# Designing a minibinder against HPr

The target is the phosphocarrier protein HPr from Clostridia, which relays phosphate during bacterial sugar uptake. The binding site is mostly helical, with a nonpolar patch bordered by polar residues.

Target sequence: MIYKELVITNDDGLKAKAAASFVQVANQFDSQILIEFSNKKINAKSIMGLLSLGVKKGESIYVFANGSDEKDSVEALAELVENGFGE

Starting binder, 92 residues: SAGDRFLRRLDPATRRQQRADAAAAFDRAIADARRRGRGSSELRRLRREFPRALARRDARELRDVLRRAIRASTSPQAREMFEAMRYVLVEN

Modelled complex:
Amino acid sequence: MIYKELVITNDDGLKAKAAASFVQVANQFDSQILIEFSNKKINAKSIMGLLSLGVKKGESIYVFANGSDEKDSVEALAELVENGFGE
Amino acid sequence: SAGDRFLRRLDPATRRQQRADAAAAFDRAIADARRRGRGSSELRRLRREFPRALARRDARELRDVLRRAIRASTSPQAREMFEAMRYVLVEN
């Protein structure tokens, strides 16, 4: 199990396309992936869960991954966030 | 296409999650329509169609269902949910 803090820097936060991109990347991995924000933990593979967090620009999320590809999954998600969700 | 590749990789657990997310989105959109005094028959029809299209892994059918759901939604929140789902499942 590993964990990492990611800072959301895109203007729209984790809404619409950004949330969708995050979920798409998460679903490429076999690991269980959870996101924690404001004392809520949600399944990173759920678009409804992710949208429910209401994460805005400048806010941090904590990503937890547990599984055979946990390192690869966190690295991919971190890269996605750092690159502004492919924008 | 990326939508076809994503649908092909959809394992049973992920498919269950997407079905659950969709059901919640449709229930929210139906509740929004009722709250606003609007009809919801198209949304209820699409709620039944979505899991069938997902089971067939048919990106074109899913795109049609989600496009119709966006058009039938009466709140920005419902539209955002369906737009995000369309993007996840069929556009990328």

HPr's Ala16, Ala20, Val23, Ile47 and Met48 form the patch, and its Gln24, Asn27, Asn43 and Ser46 lie along the border. Below, target residues are always identified as HPr's; all others belong to the binder. Every structure, contact and binding outcome here is computed, and none has been measured. Each variant is built on and compared with the current lead, initially the starting binder.

## Arginine in place of Gln18

Problem: Could you tell me whether arginine in place of Gln18 is likely to hurt the interaction?

Solution: Yes, it is predicted to hurt badly, so the starting binder stays. Gln18, in helix 2, only grazes HPr's Asn27, Lys45 and Ile47. With arginine, no reliable binding arrangement emerges, perhaps because a longer, positive side chain sits poorly near HPr's Lys45.

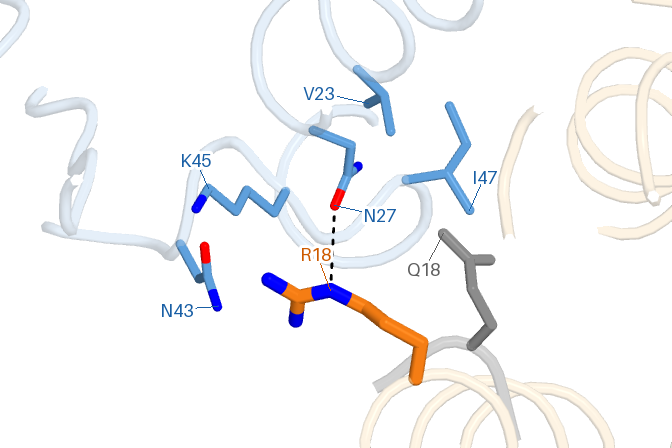
Arginine (orange) in place of Gln18 (gray), with HPr residues in blue, including Asn27, Lys45 and Ile47. Dashes in these pictures mark polar contacts in a single prediction; the text follows the consensus of the predictions, so the two can differ.

## Glutamate in place of Arg44

Problem: Is binding impaired by glutamate in place of Arg44?

Solution: Not at all; predicted binding improves, and this becomes the current lead. Neither side chain at this helix 3 position keeps contact with HPr. Gln17 gains a hydrogen bond to HPr's Ser46, but no direct contact explains the improvement.

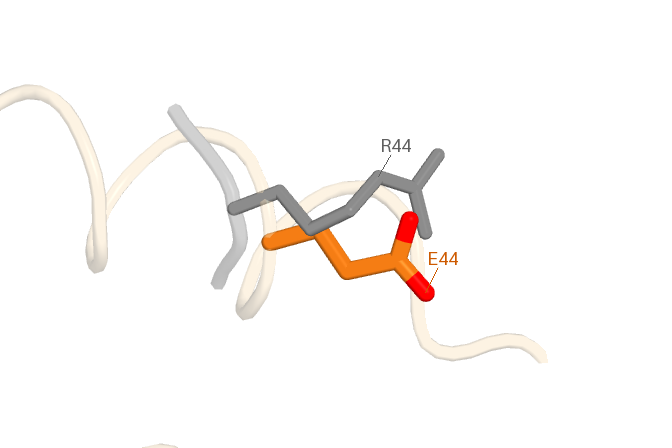
Glutamate in place of Arg44, with no HPr residue near enough to draw.

## Glutamine in place of Thr14

Problem: Is binding better with glutamine in place of Thr14, or not?

Solution: Better, by prediction, and the change is kept. In helix 2, threonine hardly reaches HPr's Asn27, whereas the longer glutamine hydrogen-bonds to both its side chain and its backbone, which probably explains the gain. Elsewhere, Arg9 settles against HPr's Gln28 and Gln18 bonds to the backbone of HPr's Lys45, while Tyr87's backbone loses its bond to HPr's Gln24.

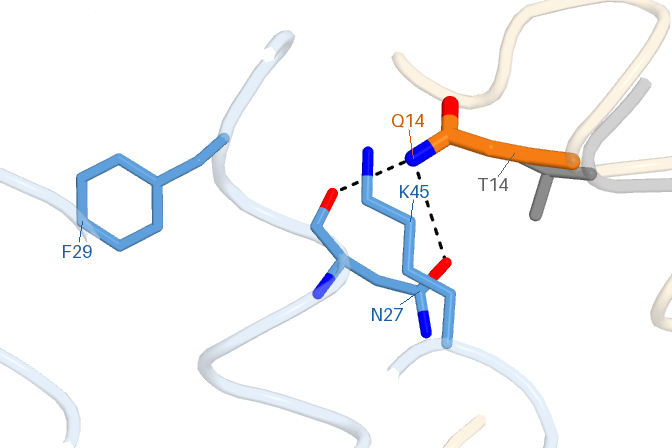
Glutamine in place of Thr14, with HPr's Asn27, Phe29 and Lys45.

## Tyrosine in place of Asp21

Problem: Would tyrosine in place of Asp21 tighten or loosen the grip on the target?

Solution: Loosen it greatly, as modelled, so the change is dropped. Asp21, in helix 2, nestles against HPr's Ser46, Ile47 and Met48, hydrogen-bonding to the serine and to the isoleucine's backbone. The variant cannot be placed with confidence; a bulky ring probably does not fit this niche.

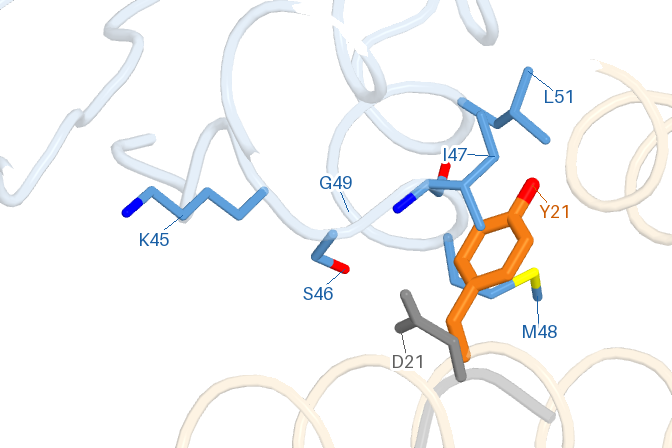
Tyrosine in place of Asp21, overlaid on the earlier pose, with HPr's Ser46, Ile47 and Met48.

## Tyrosine in place of Asn92

Problem: Is tyrosine in place of Asn92 a gain-of-affinity change?

Solution: No, it reduces predicted affinity, and asparagine stays. Both residues, in the terminal loop, rest against HPr's Gln24. Tyrosine adds a hydrogen bond to HPr's Ser21, while Arg9 loses its packing against HPr's Gln28. This trade does not clearly explain the decline.

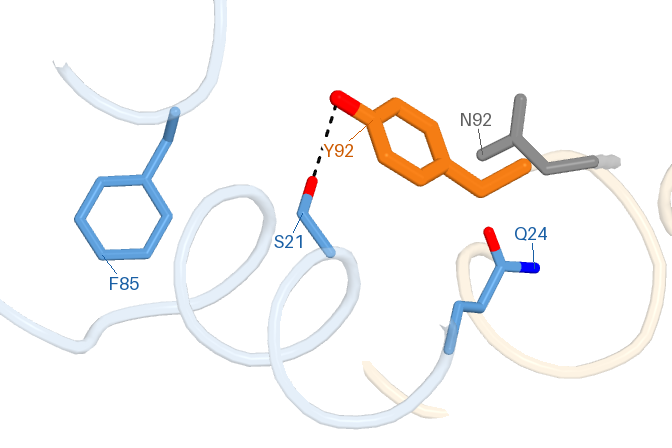
Tyrosine in place of Asn92, with HPr's Ser21, Gln24 and Phe85.

## Tryptophan in place of Glu80

Problem: Does tryptophan in place of Glu80 weaken binding?

Solution: Yes, predicted binding falls sharply, and the current lead stands. Glu80, in helix 5, lies against HPr's Ala16 and hydrogen-bonds to its backbone. Tryptophan leaves no dependable pose, suggesting that a large ring cannot stand in for a smaller polar group here.

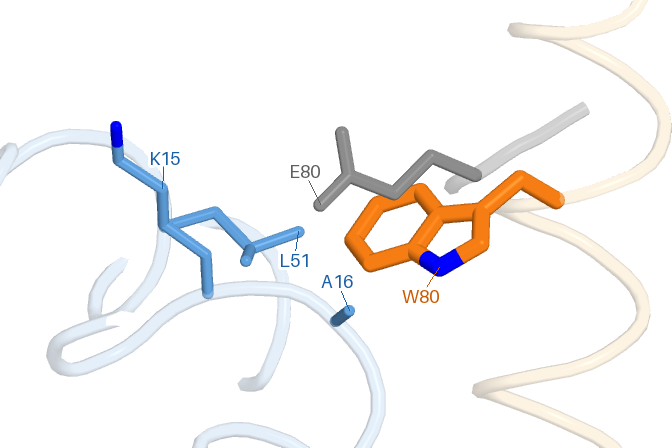
Tryptophan in place of Glu80, with HPr's Lys15, Ala16 and Leu51.

## Glutamate in place of Asp21

Problem: Could you let me know whether glutamate in place of Asp21 is likely to hurt the interaction?

Solution: Yes, the predicted harm is large, so aspartate stays. Glutamate still bonds to HPr's Ser46 but loses both the packing and the backbone bond at HPr's Ile47. Gln14 also loses its bond to the backbone of HPr's Asn27, and Gln17 its bond to HPr's Asn43. The charge is the same, so one extra methylene seems enough to upset the fit.

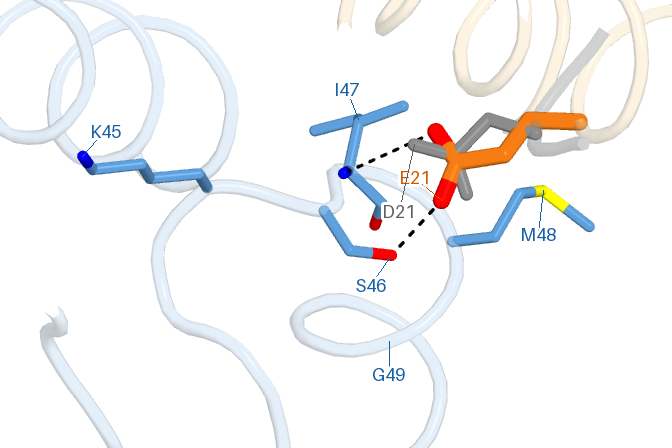
Glutamate in place of Asp21, with HPr's Ser46, Ile47 and Met48.

## Tyrosine in place of Phe6

Problem: Is binding impaired by tyrosine in place of Phe6?

Solution: No, predicted binding is roughly preserved, though the change is not kept. Phe6, in helix 1, leans on HPr's Gln24 and Asn27. Tyrosine exchanges that packing for a hydrogen bond to the asparagine, apparently an even trade.

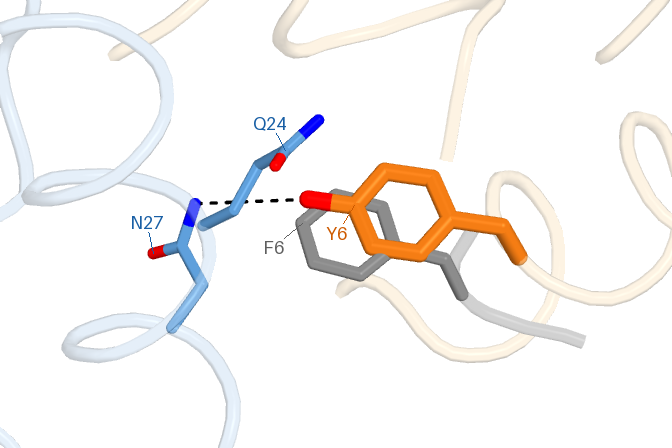
Tyrosine in place of Phe6, with HPr's Gln24 and Asn27.

## Asparagine in place of Asp21

Problem: Is binding better with asparagine in place of Asp21, or not?

Solution: Not better. It is predicted to be far worse, and aspartate remains. Asparagine is nearly the same size, yet gives no trustworthy pose. Taken with tyrosine and glutamate, this suggests that bonding to HPr's Ser46 and Ile47 calls for both short reach and negative charge.

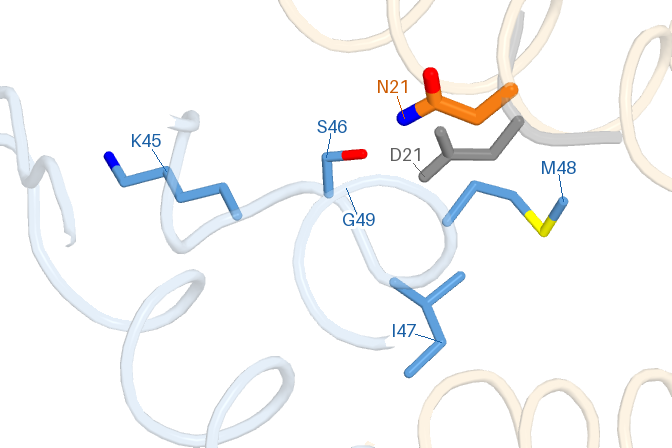
Asparagine in place of Asp21, overlaid on the earlier pose, with HPr's Ser46, Ile47 and Met48.

## Glutamate in place of Ala24, valine in place of Arg28

Problem: Would glutamate in place of Ala24, together with valine in place of Arg28, tighten or loosen the grip?

Solution: Tighten it, by prediction, and both helix 2 changes carry forward. The old residues merely brush HPr's Met48. Glu24 now packs against it, presumably through its methylene groups, while Val28 makes no lasting contact and Arg9 slips off HPr's Gln28. Neither change can be credited alone.

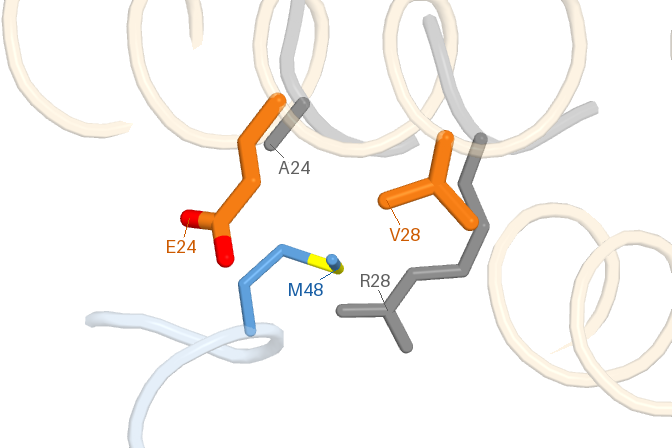
Glutamate in place of Ala24 and valine in place of Arg28, with HPr's Met48.

## Leucine in place of Gln17

Problem: Does leucine in place of Gln17 bring a gain in affinity?

Solution: No, computed affinity drops, so glutamine stays. Gln17, in helix 2, hydrogen-bonds to HPr's Asn43 and touches its Ser46. Leucine lies against HPr's Lys45 and Ser46 but cannot make that bond. The loss seems to outweigh a new bond from Asp21 to the backbone of HPr's Met48.

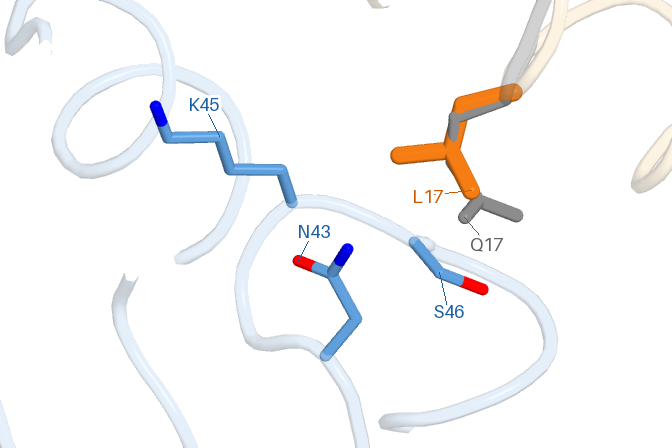
Leucine in place of Gln17, with HPr's Asn43, Lys45 and Ser46.

## Serine in place of Gln17, valine in place of Ala25

Problem: Does serine in place of Gln17, with valine in place of Ala25, weaken binding?

Solution: Yes, severely in the prediction, and neither is kept. Ser17 loses the contacts with HPr's Asn43 and Ser46. Further along helix 2, Ala25 sits against HPr's Met48, whereas valine only skims it and HPr's Leu51. The binder shifts, and Gln14 loses both bonds to HPr's Asn27. Either change, or both, could be responsible.

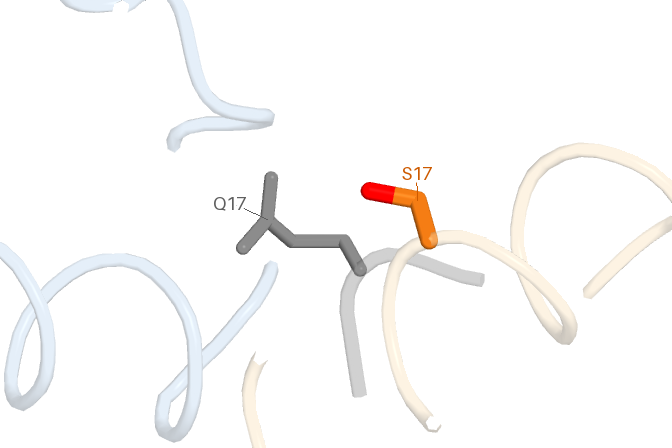
Serine in place of Gln17, with the old binder overlaid on the new pose and no HPr residue near enough to draw.

## Leucine in place of Val88

Problem: Could you say whether leucine in place of Val88 is likely to hurt the interaction?

Solution: No, it is actually expected to help, and this becomes the current lead. In helix 5, leucine keeps valine's contacts with HPr's Ala20, Val23 and Ile47, and packing replaces a backbone hydrogen bond to HPr's Gln24. Ala84 gains contact with HPr's Ala16 and Leu51, though Gln18 and Tyr87 give up contacts. The larger side chain probably fills the nonpolar patch better.

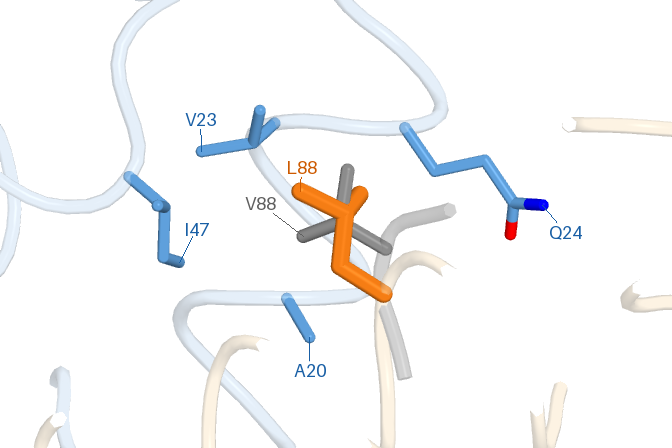
Leucine in place of Val88, with HPr's Ala20, Val23, Gln24 and Ile47.

## Arginine in place of Ala31

Problem: Is binding impaired by arginine in place of Ala31?

Solution: No, modelled binding is about the same, and the current lead stands. Neither residue at this helix 2 position steadily touches HPr, which may be why added size and charge matter little.

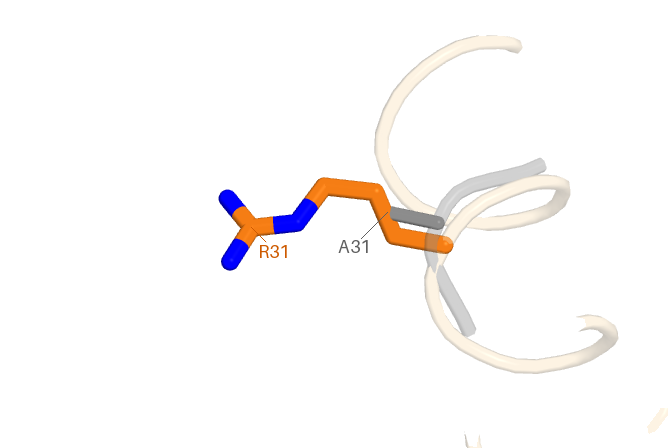
Arginine in place of Ala31, with no HPr residue close enough to show.

## Arginine in place of Ala20

Problem: Is binding better with arginine in place of the binder's Ala20, or not?

Solution: Not better; the prediction is essentially unchanged, so alanine stays. This helix 2 position makes no lasting contact either way. Asn92 loses a hydrogen bond to HPr's Gln24 at no evident cost.

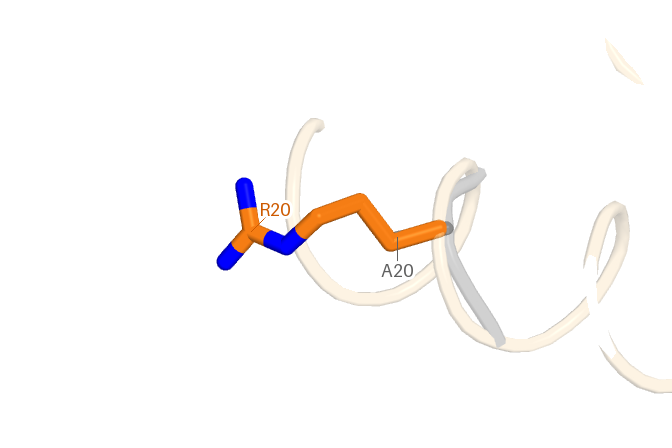
Arginine in place of the binder's Ala20, with no HPr residue near enough to draw.

## Asparagine in place of Glu80

Problem: Would asparagine in place of Glu80 tighten or loosen the grip?

Solution: Neither, by prediction, and glutamate is retained. In the current lead, Glu80 rests against HPr's Lys15. Asparagine instead hydrogen-bonds to the backbone of HPr's Ala16, and Met81 gains contact with HPr's Leu51. The charge appears dispensable, so tryptophan's difficulty is more likely its bulk.

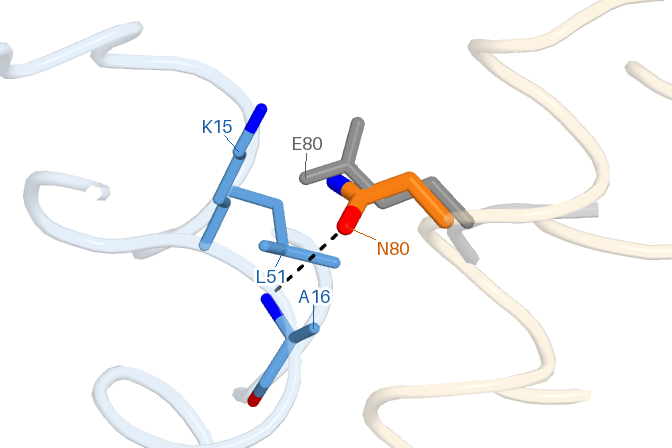
Asparagine in place of Glu80, with HPr's Lys15, Ala16 and Leu51.

## Leucine in place of Phe6

Problem: Is leucine in place of Phe6 a gain-of-affinity change?

Solution: No, predicted affinity hardly moves, and phenylalanine stays. Leucine still meets HPr's Gln24 but no longer its Asn27. With tyrosine also tolerated, this position seems not to depend on any one contact.

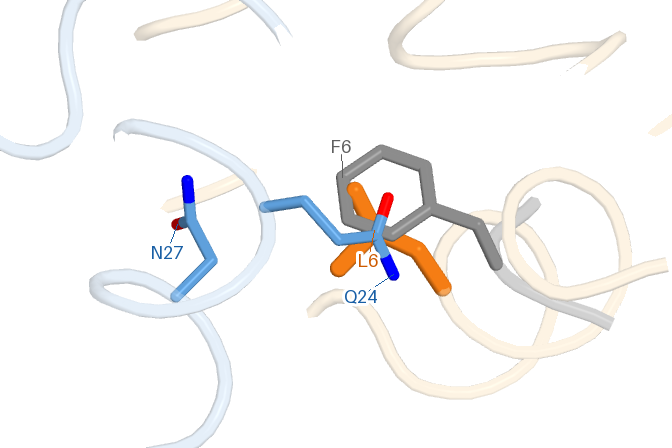
Leucine in place of Phe6, with HPr's Gln24 and Asn27.

## Tryptophan in place of Gln14

Problem: Does tryptophan in place of Gln14 weaken binding?

Solution: Yes, predicted binding weakens, so glutamine stays. Tryptophan lies against HPr's Asn27 but makes neither of glutamine's hydrogen bonds. New bonds from Ala2's backbone to HPr's Gln24 and from Arg9 to the backbone of HPr's Asn27 apparently do not compensate.

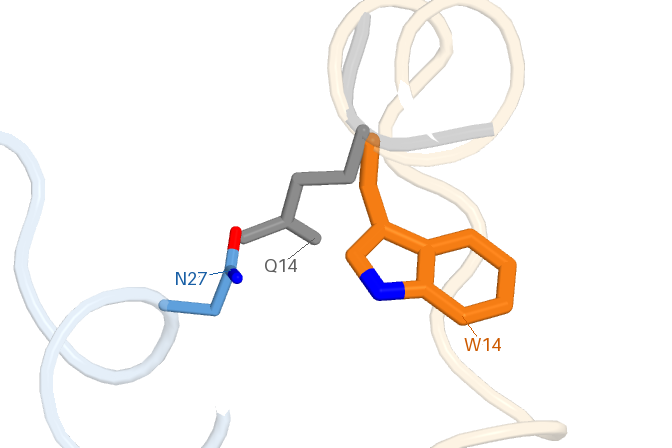
Tryptophan in place of Gln14, with HPr's Asn27.

## The final design

The best design carries glutamine in place of Thr14, glutamate in place of both Ala24 and Arg44, valine in place of Arg28, and leucine in place of Val88. It is predicted to bind far better than the starting binder, with a confidently modelled interface.

Final sequence: SAGDRFLRRLDPAQRRQQRADAAEAFDVAIADARRRGRGSSELERLRREFPRALARRDARELRDVLRRAIRASTSPQAREMFEAMRYLLVEN

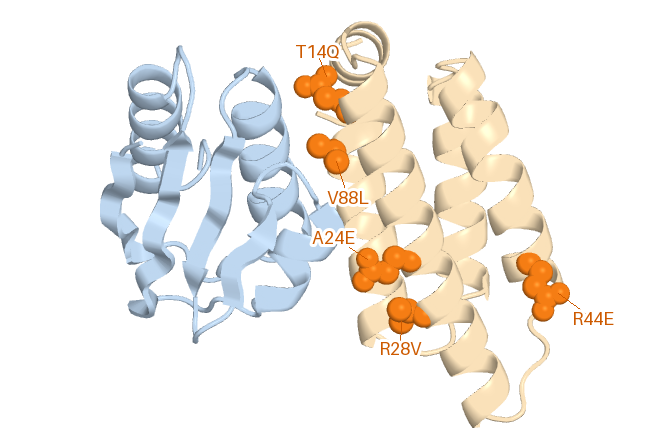
The final complex, with HPr pale blue, the binder pale orange and the changed side chains as orange spheres.

## What HPr wants from a binder

Along helix 2, the predictions favor precisely sized polar side chains: Asp21 at HPr's Ser46 and Ile47, Gln14 at its Asn27, and Gln17 at its Asn43. Along helix 5, they favor nonpolar cover for the patch, with leucine preferred to valine at position 88. Met81, Ala84 and Tyr87 also pack against HPr, though alternatives are untested. Glu24 and Ala25 lie against HPr's Met48; the former is favored only as tested with Val28, and Glu44 is favored without steady contact.

Position 6 accepts phenylalanine, tyrosine or leucine, position 80 accepts glutamate or asparagine, and positions 20 and 31 tolerate arginine. The predictions argue against replacing Asp21 even with a close relative, trading the hydrogen bonds of Gln14 or Gln17 for nonpolar packing, pairing Ser17 with Val25, and placing arginine at position 18, tryptophan at 80 or tyrosine at 92.